The target is UPF0102 protein LEP3755_61460, from Cyanophyceae.

Target sequence: MDLPNSTSDLGTLGETFVAEWLQSQGAIVLARQWSCRSGELDLVVKTADSTIAFVEVKTRSQGNWDSDGALAITPTKQRKLLIAAQLFLQKHPEFAECPCRFDVALVRYTKKRGNPPTLATSPHLTKNQFSLQNYIDNAFC

Starting minibinder sequence: GKEEVKKALEELGKEIKEINEKEKKKHGESLISGPFFDAFVKVLKKLSPEQQLEVIDALRKLDVEKIKELSKKYKIMRNLMQITLYMMKFILQ

A model of the two together, with the target as the first chain:
């Protein structure tokens, strides 16, 4: 079986990895890949201290390391995140008393010889191939 | 009092309308939805006039730390106030 050839597949696996890591930290995942007409949110979580975090997940393979540029969110993306977050919060008045923030997670995927990632076949093995390189709370605003 | 709050809310609403008109020209859509702002005003009116002026002043000054402080202190729509501020700051800075 050849390696997955879609960056969306690797991105989805990275998002799953971050969601599971956040849950291990006491967070509750409220939404994944939440979309509106003008933007999208990779993950929305409620942290253990009741903060609503909108988490942008960036997954890179080992050969695609980018030091400073990997953490930046462009003004265009920031605008889309703000619009999507606004709409999410409008639909969830039950979180009115929770503060909110925008976070970035940088995930490294390490290829192992002969073991491509798959969503359905080996969650434990896939988890071992991902590492959280950096997590920036309050990445902008 | 009440008249000062009314004037301050009208001025804030005008500023948000101007932001949205500029955004619509540049990007084809508004940044801050009308229903979202209406919800913000409704919650704000649960506060005393003096408290409302304090929040409005902090928003117009784009004072992130003050808004965080006030939203926690008054326990009002913390995410709504923070997102409103972030949007204003995104456009005005």
């Amino acid at each position: 079986m050849d390696l997955p050839n879609s960056t969306s597949d690797l991105g989805t696996l990275g998002e799953t990895f971050v969601a599971e890591w956040l849950q291990s930290q006491g967070a509750i995942v409220l939404a994944r890949q939440w979309s509106c007409r003008s933007g999208e949110l990779d993950l929305v979580v409620k942290t253990a201290d009741s903060t609503i975090a909108f988490v942008e997940v960036k997954t890179r393979s080992q050969g695609n390391w980018d030091s400073d540029g990997a953490l930046a969110i462009t003004p265009t993306k920031q605008r889309k995140l703000l619009i999507a977050a606004q709409l999410f919060l409008q639909k969830h008045p039950e979180f009115a008393e929770c503060p909110c923030r925008f976070d970035v997670a940088l995930v490294r995927y390490t290829k192992k010889r002969g073991n491509p990632p798959t969503l359905a076949t080996s969650p434990h093995l896939t988890k071992n191939q991902f590492s959280l390189q950096n997590y920036i709370d309050n990445a902008f605003c | 009092g009440k008249e000062e709050v009314k004037k301050a809310l009208e001025e804030l609403g005008k500023e948000i309308k101007e932001i949205n008109e500029k955004e619509k020209k540049k990007h084809g859509e508004s940044l801050i939805s009308g229903p979202f702002f209406d919800a913000f005003v409704k919650v704000l009116k649960k506060l005393s006039p003096e408290q409302q002026l304090e929040v409005i002043d902090a928003l117009r000054k784009l004072d992130v730390e003050k808004i965080k402080e006030l939203s926690k202190k008054y326990k009002i729509m913390r995410n709504l106030m923070q997102i409103t501020l972030y949007m204003m700051k995104f456009i005005l800075q």

All structures and binding outcomes here are computed predictions, not laboratory measurements.

Round 1 applies N79→W + Y86→W to the starting binder, the first template, and ranks worse. Binder N79 hydrogen-bonds to the target backbone at F95 and C98, while binder Y86 rests against target F102 and C141. The variant cannot be placed reliably, perhaps because the tryptophans are too bulky, and the template is kept.

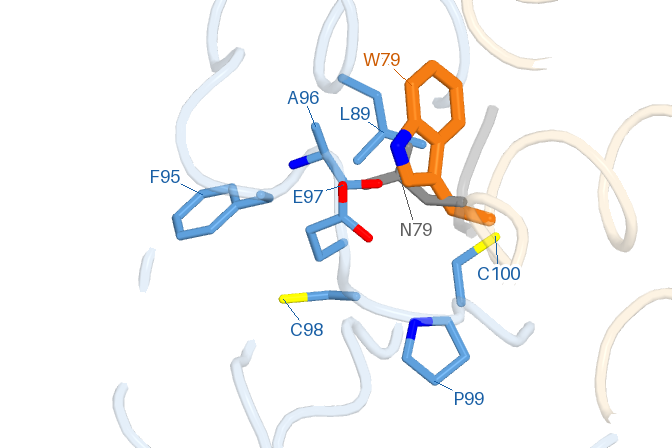
N79→W beside target L89 and F95 through C100, with the old side chain gray, the new one orange and target residues blue. Each close-up shows one of several predicted models, with close polar atoms joined by dashes; the text goes by what most predictions agree on, which may be fewer bonds.

In round 2, E23→Q + I83→M is predicted to be advantageous. Binder position 23 loses its salt bridge to target R79, and the pose shifts. In binder helix 5, M83 keeps the isoleucine's contacts with target Q86, L89 and F102, but not C100. Flexible methionine may suit this largely nonpolar patch, though the contacts do not clearly explain the gain. Both replacements enter the template.

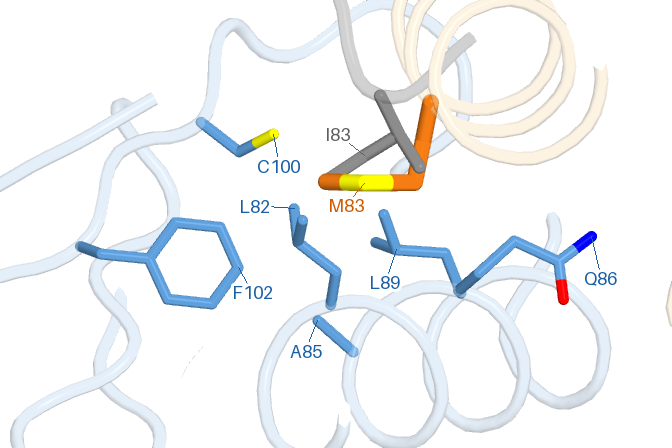
I83→M among target A85, Q86, L89 and F102.

Round 3, Q23→E + E29→Q, ranks far better. Binder E23 regains its salt bridge with target R79. As the pose shifts again, binder loop position 29 leaves target R37 and L87 to hydrogen-bond with S38 and R79 and lie against I83. Binder S33 and F36 also engage target Q86. The restored charge pair plausibly helps, but neither replacement is tested alone. This variant becomes the template.

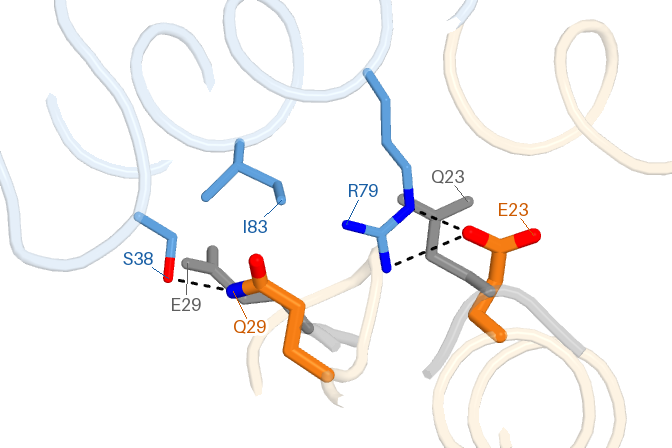
Q23→E + E29→Q near target S38, R79 and I83, with the old binder overlaid on the new pose.

Round 4 brings F36→H + R78→N + K89→D + F90→I, which the calculation strongly disfavors. In the template, F36 leans on target Q86, R78 lies along the target's A96–P99 loop, and F90 covers target P75, Q78, R79 and L82; binder K89 only grazes the target. No dependable pose emerges, possibly because several packing contacts are disturbed together.

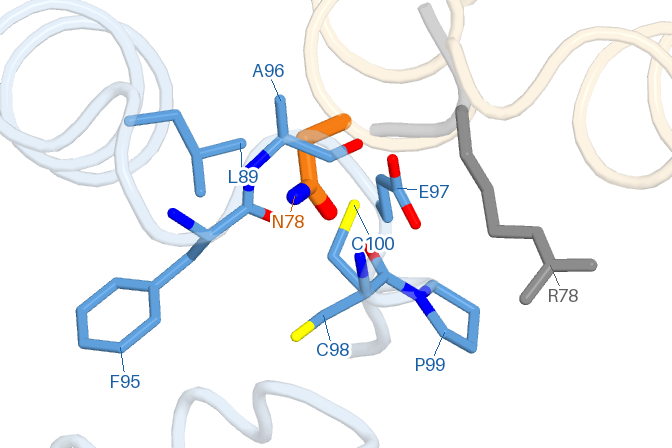
R78→N by target F95 through C100, overlaid on the template's pose.

In round 5, R78→I + Y86→V is far inferior by the score. The template's R78 and Y86 hydrogen-bond to the target backbone at E97 and C100, respectively. Isoleucine and valine side chains cannot make such bonds, and their branching is less suited to a helix, which may be why the binder's placement becomes uncertain.

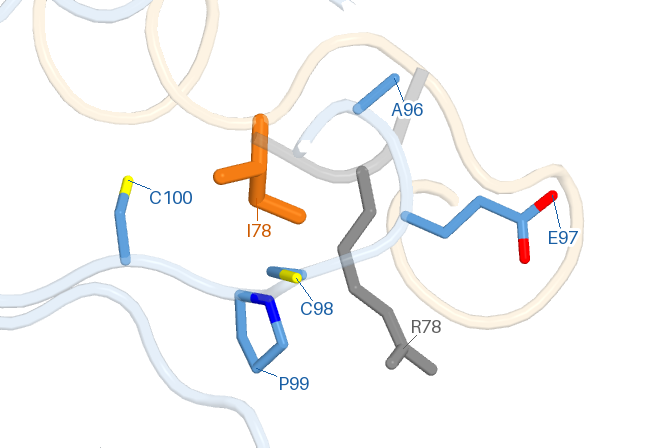
R78→I by target A96 through C100, shown in the template's pose.

Round 6, L31→R + R78→F, is predicted to diminish binding sharply. Binder L31 bonds to target Q86 through its backbone, as arginine could in principle. Phenylalanine at binder position 78, however, offers neither a side-chain hydrogen bond nor a positive charge near target E97. Without a trustworthy pose, that explanation remains tentative.

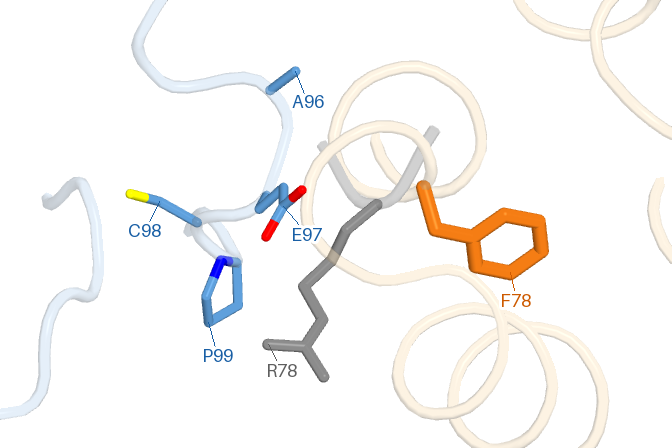
R78→F next to target A96 through P99, superimposed on the template's pose.

Round 7 combines E23→R + Q82→I + Y86→K + K89→V and ranks far worse. Binder E23 pairs with target R79, which an arginine would probably repel. Binder Q82 and Y86 both hydrogen-bond to the backbone of target C100, and a lysine at 86 would bring charge toward the target's nonpolar F102. The modelled complex is too uncertain to show new contacts.

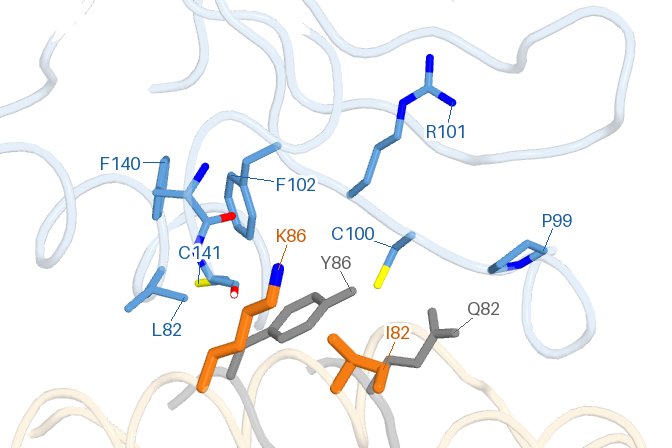
Q82→I + Y86→K near target P99, C100, F102 and C141, overlaid on the template's pose.

In round 8, L31→G + F36→L + K75→H + Y86→F is predicted to be very damaging. Binder L31 and F36 meet target Q86, and binder K75 touches target E97. Phenylalanine at 86 keeps the ring but lacks the hydroxyl that bonds to target C100, while glycine may loosen the binder's loop. No reliable pose is available to separate these effects.

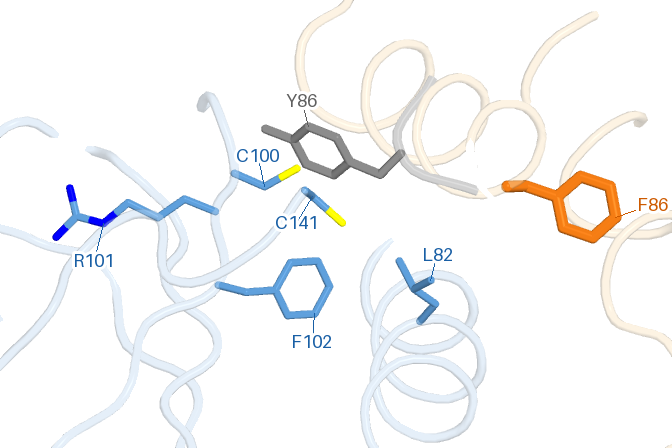
Y86→F near target C100, F102 and C141, shown in the template's pose.

Round 9, I32→Y + I76→F + R78→M + M83→W, is heavily disfavored by the calculation. Binder I32 and I76 only brush the target, whereas R78 holds its loop and M83 nestles among target A85, Q86, L89 and F102. The variant has no convincing placement; tryptophan may crowd that site just as the arginine's polar contact disappears.

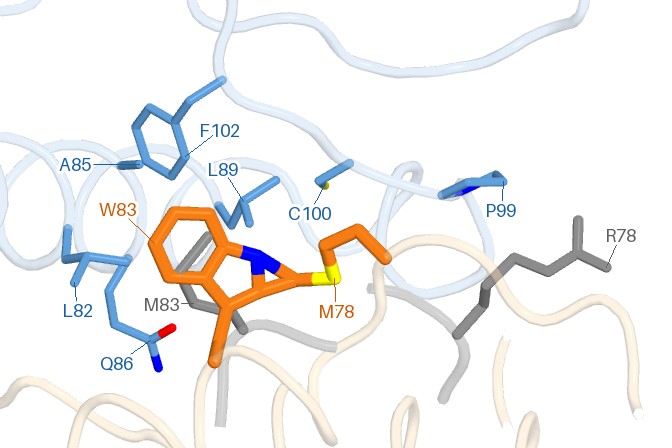
R78→M + M83→W with target Q86, L89, P99 and F102.

In round 10, Q29→I + R78→E ranks far worse. Binder I29 still touches target I83 but loses the hydrogen bonds to S38 and R79. Binder E78 retains the backbone bond to target A96 and contact with P99, yet lets go of E97, as does binder K75. Repulsion between the two glutamates is a plausible contributor.

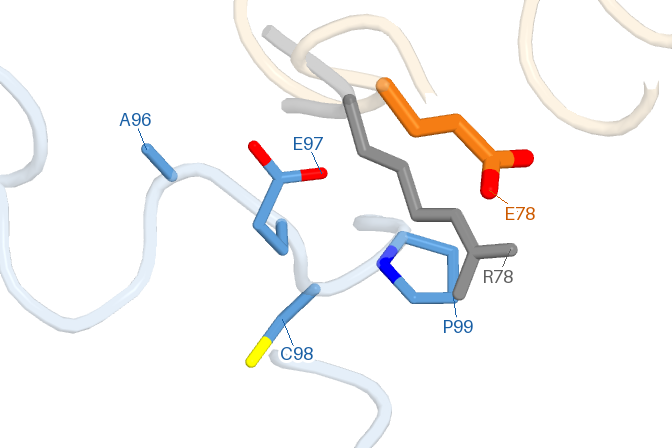
R78→E alongside target A96, E97, C98 and P99.

Round 11 introduces S30→E + N79→E, predicted to diminish binding greatly. Binder S30 is peripheral, but N79 tucks against target L89, A96 and C100 and hydrogen-bonds to the F95 backbone. A charged glutamate cannot donate that bond and is costly to bury, which may explain the lack of a well-defined pose. The round 3 template remains in place.

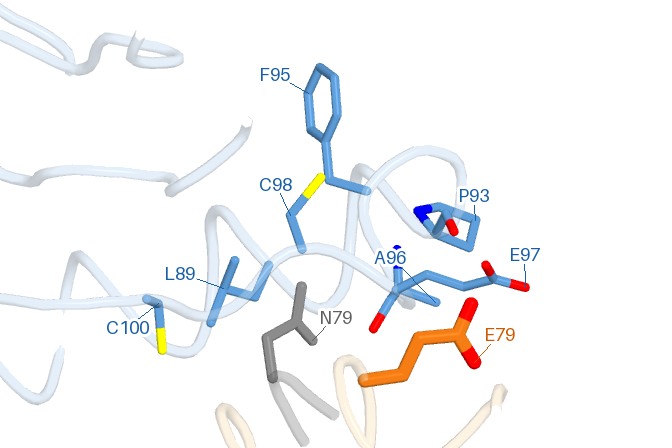
N79→E among target L89, F95, A96 and C100, superimposed on the template's pose.

In round 12, Q29→E + V43→K + I76→V + Y86→M is superior by the score. Binder E29 keeps its hydrogen bonds and joins E23 in salt-bridging target R79. Binder M86 gives up the tyrosine's hydrogen bond but still fits against target C100, F102 and C141, and binder N79 gains a bond to the backbone of target C98. Binder K43 makes no lasting contact and V76 hardly any, so positions 29 and 86 seem the likelier contributors. All four replacements pass into the template.

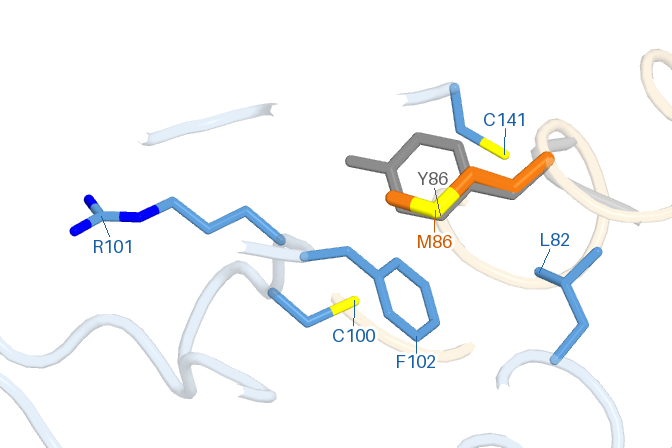
Y86→M against target L82, C100, F102 and C141.

Round 13, R78→N + F90→Y, ranks far worse. Asparagine is probably too short to follow the arginine's path along target E97 to P99, and tyrosine adds a hydroxyl to the ring that sits against target P75 and L82. Either could matter, since the variant's position is unresolved.

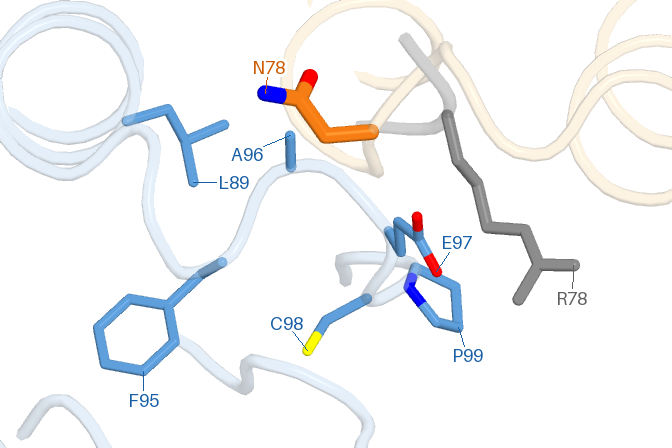
R78→N near target L89 and F95 through P99, overlaid on the template's pose.

In round 14, E23→M + R78→Y is predicted to be highly damaging. Binder M23 touches target R79 without pairing charges, and binder E29 loses its salt bridge too. Of the arginine's contacts along the target loop, binder Y78 keeps only P99. Polar anchoring thus appears to weaken at two separate sites.

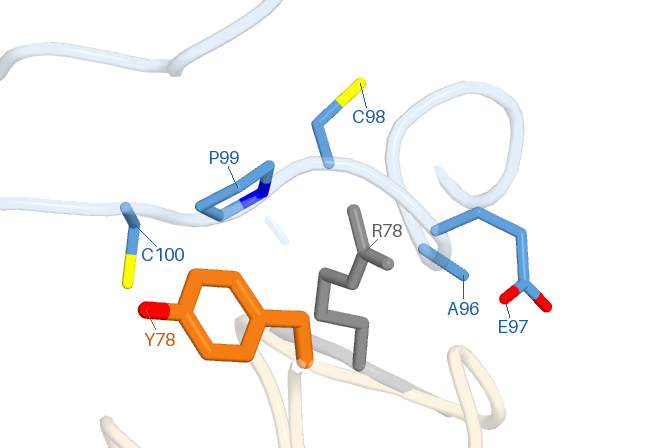
R78→Y beside target A96 through C100.

Round 15 tests I32→L + S33→A + F36→L + M83→L, which is far inferior by the score. Binder S33 makes two hydrogen bonds to target Q86, whereas neither A33 nor L32 holds a steady contact. Binder L36 still meets target Q86, but L83 no longer reaches target A85 and L89. Lost bonds and thinner packing probably both count.

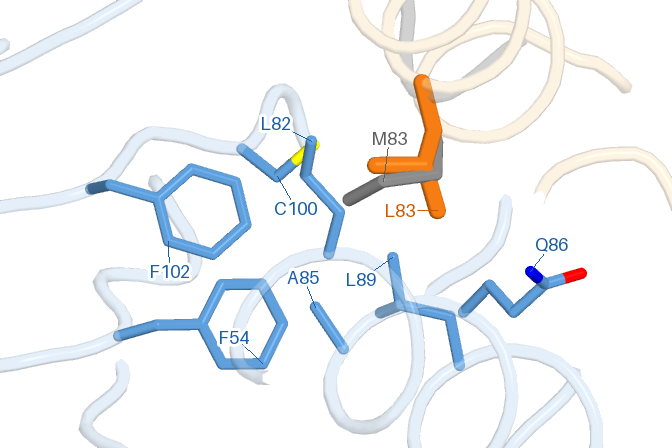
M83→L among target A85, Q86, L89 and F102.

In round 16, P35→E + M86→Y + M87→A + F90→M ranks worse. Binder E35 scarcely reaches target Q90, where the proline rests, and binder Y86 trades target C100 for L82. Binder A87 loses most of the methionine's packing against target L82 and Q86, while M90 misses target P75. Poorer coverage of the target helix may account for the decline.

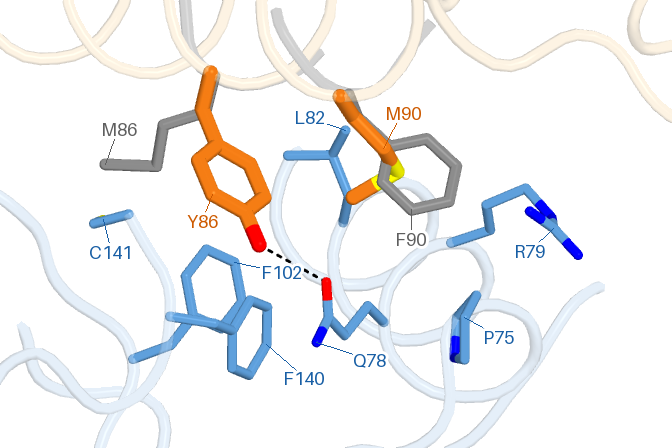
M86→Y + F90→M with target P75, L82, F102 and C141.

Round 17, E23→Y + P35→Q + V76→K + F90→W, is strongly disfavored by the calculation. Binder W90 preserves the phenylalanine's contacts and adds a hydrogen bond to target Q78, binder Q35 bonds to target Q90, and K76 stays marginal. However, binder Y23 cannot salt-bridge target R79, and binder N79 loses contacts with target C98 and C100. These losses seem to outweigh the added bonds.

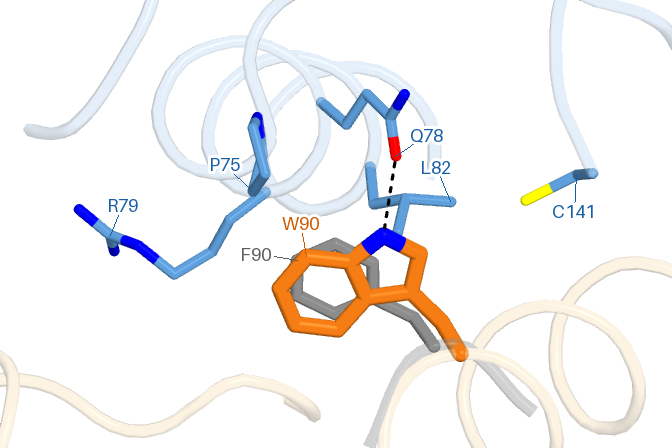
F90→W against target P75, Q78, R79 and L82.

In round 18, E23→F + H27→Y + R78→G + Q82→M is predicted to diminish binding severely. The pose shifts, with binder positions 23 and 27 moving from target R79 to I83, and binder E29 also releasing R79. Binder G78 merely skims the target loop, and M82 exchanges a bond to target C100 for contact with F102. The new packing apparently cannot replace the polar network.

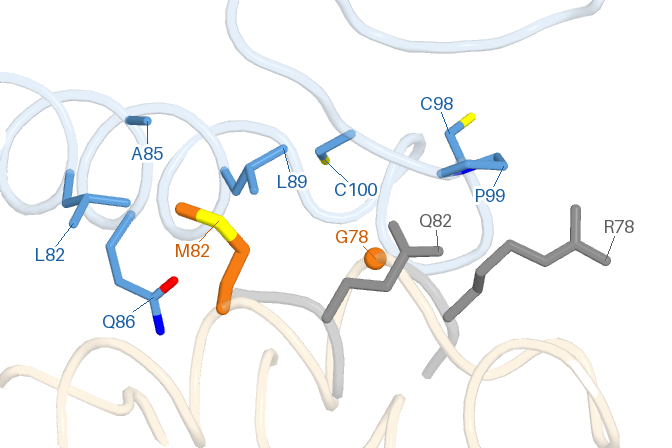
R78→G + Q82→M near target L89, C98, P99 and C100.

The best design overall is the round 12 template, which ranks far better than the start and has a confidently predicted interface. Because positions 23 and 29 both return to glutamate, its net replacements are V43→K + I76→V + I83→M + Y86→M.

Final sequence: GKEEVKKALEELGKEIKEINEKEKKKHGESLISGPFFDAFVKKLKKLSPEQQLEVIDALRKLDVEKIKELSKKYKVMRNLMQMTLMMMKFILQ

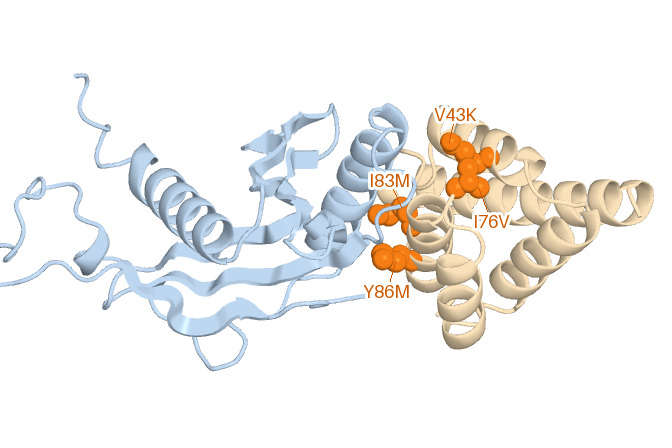
The whole final complex, with the target pale blue, the binder pale orange and side chains that differ from the start as orange spheres.

The predictions favor a binder that serves three parts of this target. Around target R79, they favor acidic side chains at binder positions 23 and 29, although glutamine is tolerated at 29. Along the target's F95–C100 loop, they favor hydrogen bonds to the backbone from binder R78, N79 and Q82. Across the target helix and neighboring F102 and C141, they favor substantial nonpolar side chains: methionines at binder positions 83, 86 and 87 and phenylalanine at 90, with binder S33 and F36 holding target Q86.

Every round changes several residues, so these preferences are inferred from combinations. The most consistent warning is against replacing binder R78, since every variant lacking it ranks far worse. The calculations also disfavor combinations that put a basic or hydrophobic residue at binder position 23, tryptophan or glutamate at 79, alanine at 33 or 87, or tryptophan at 83, 86 or 90.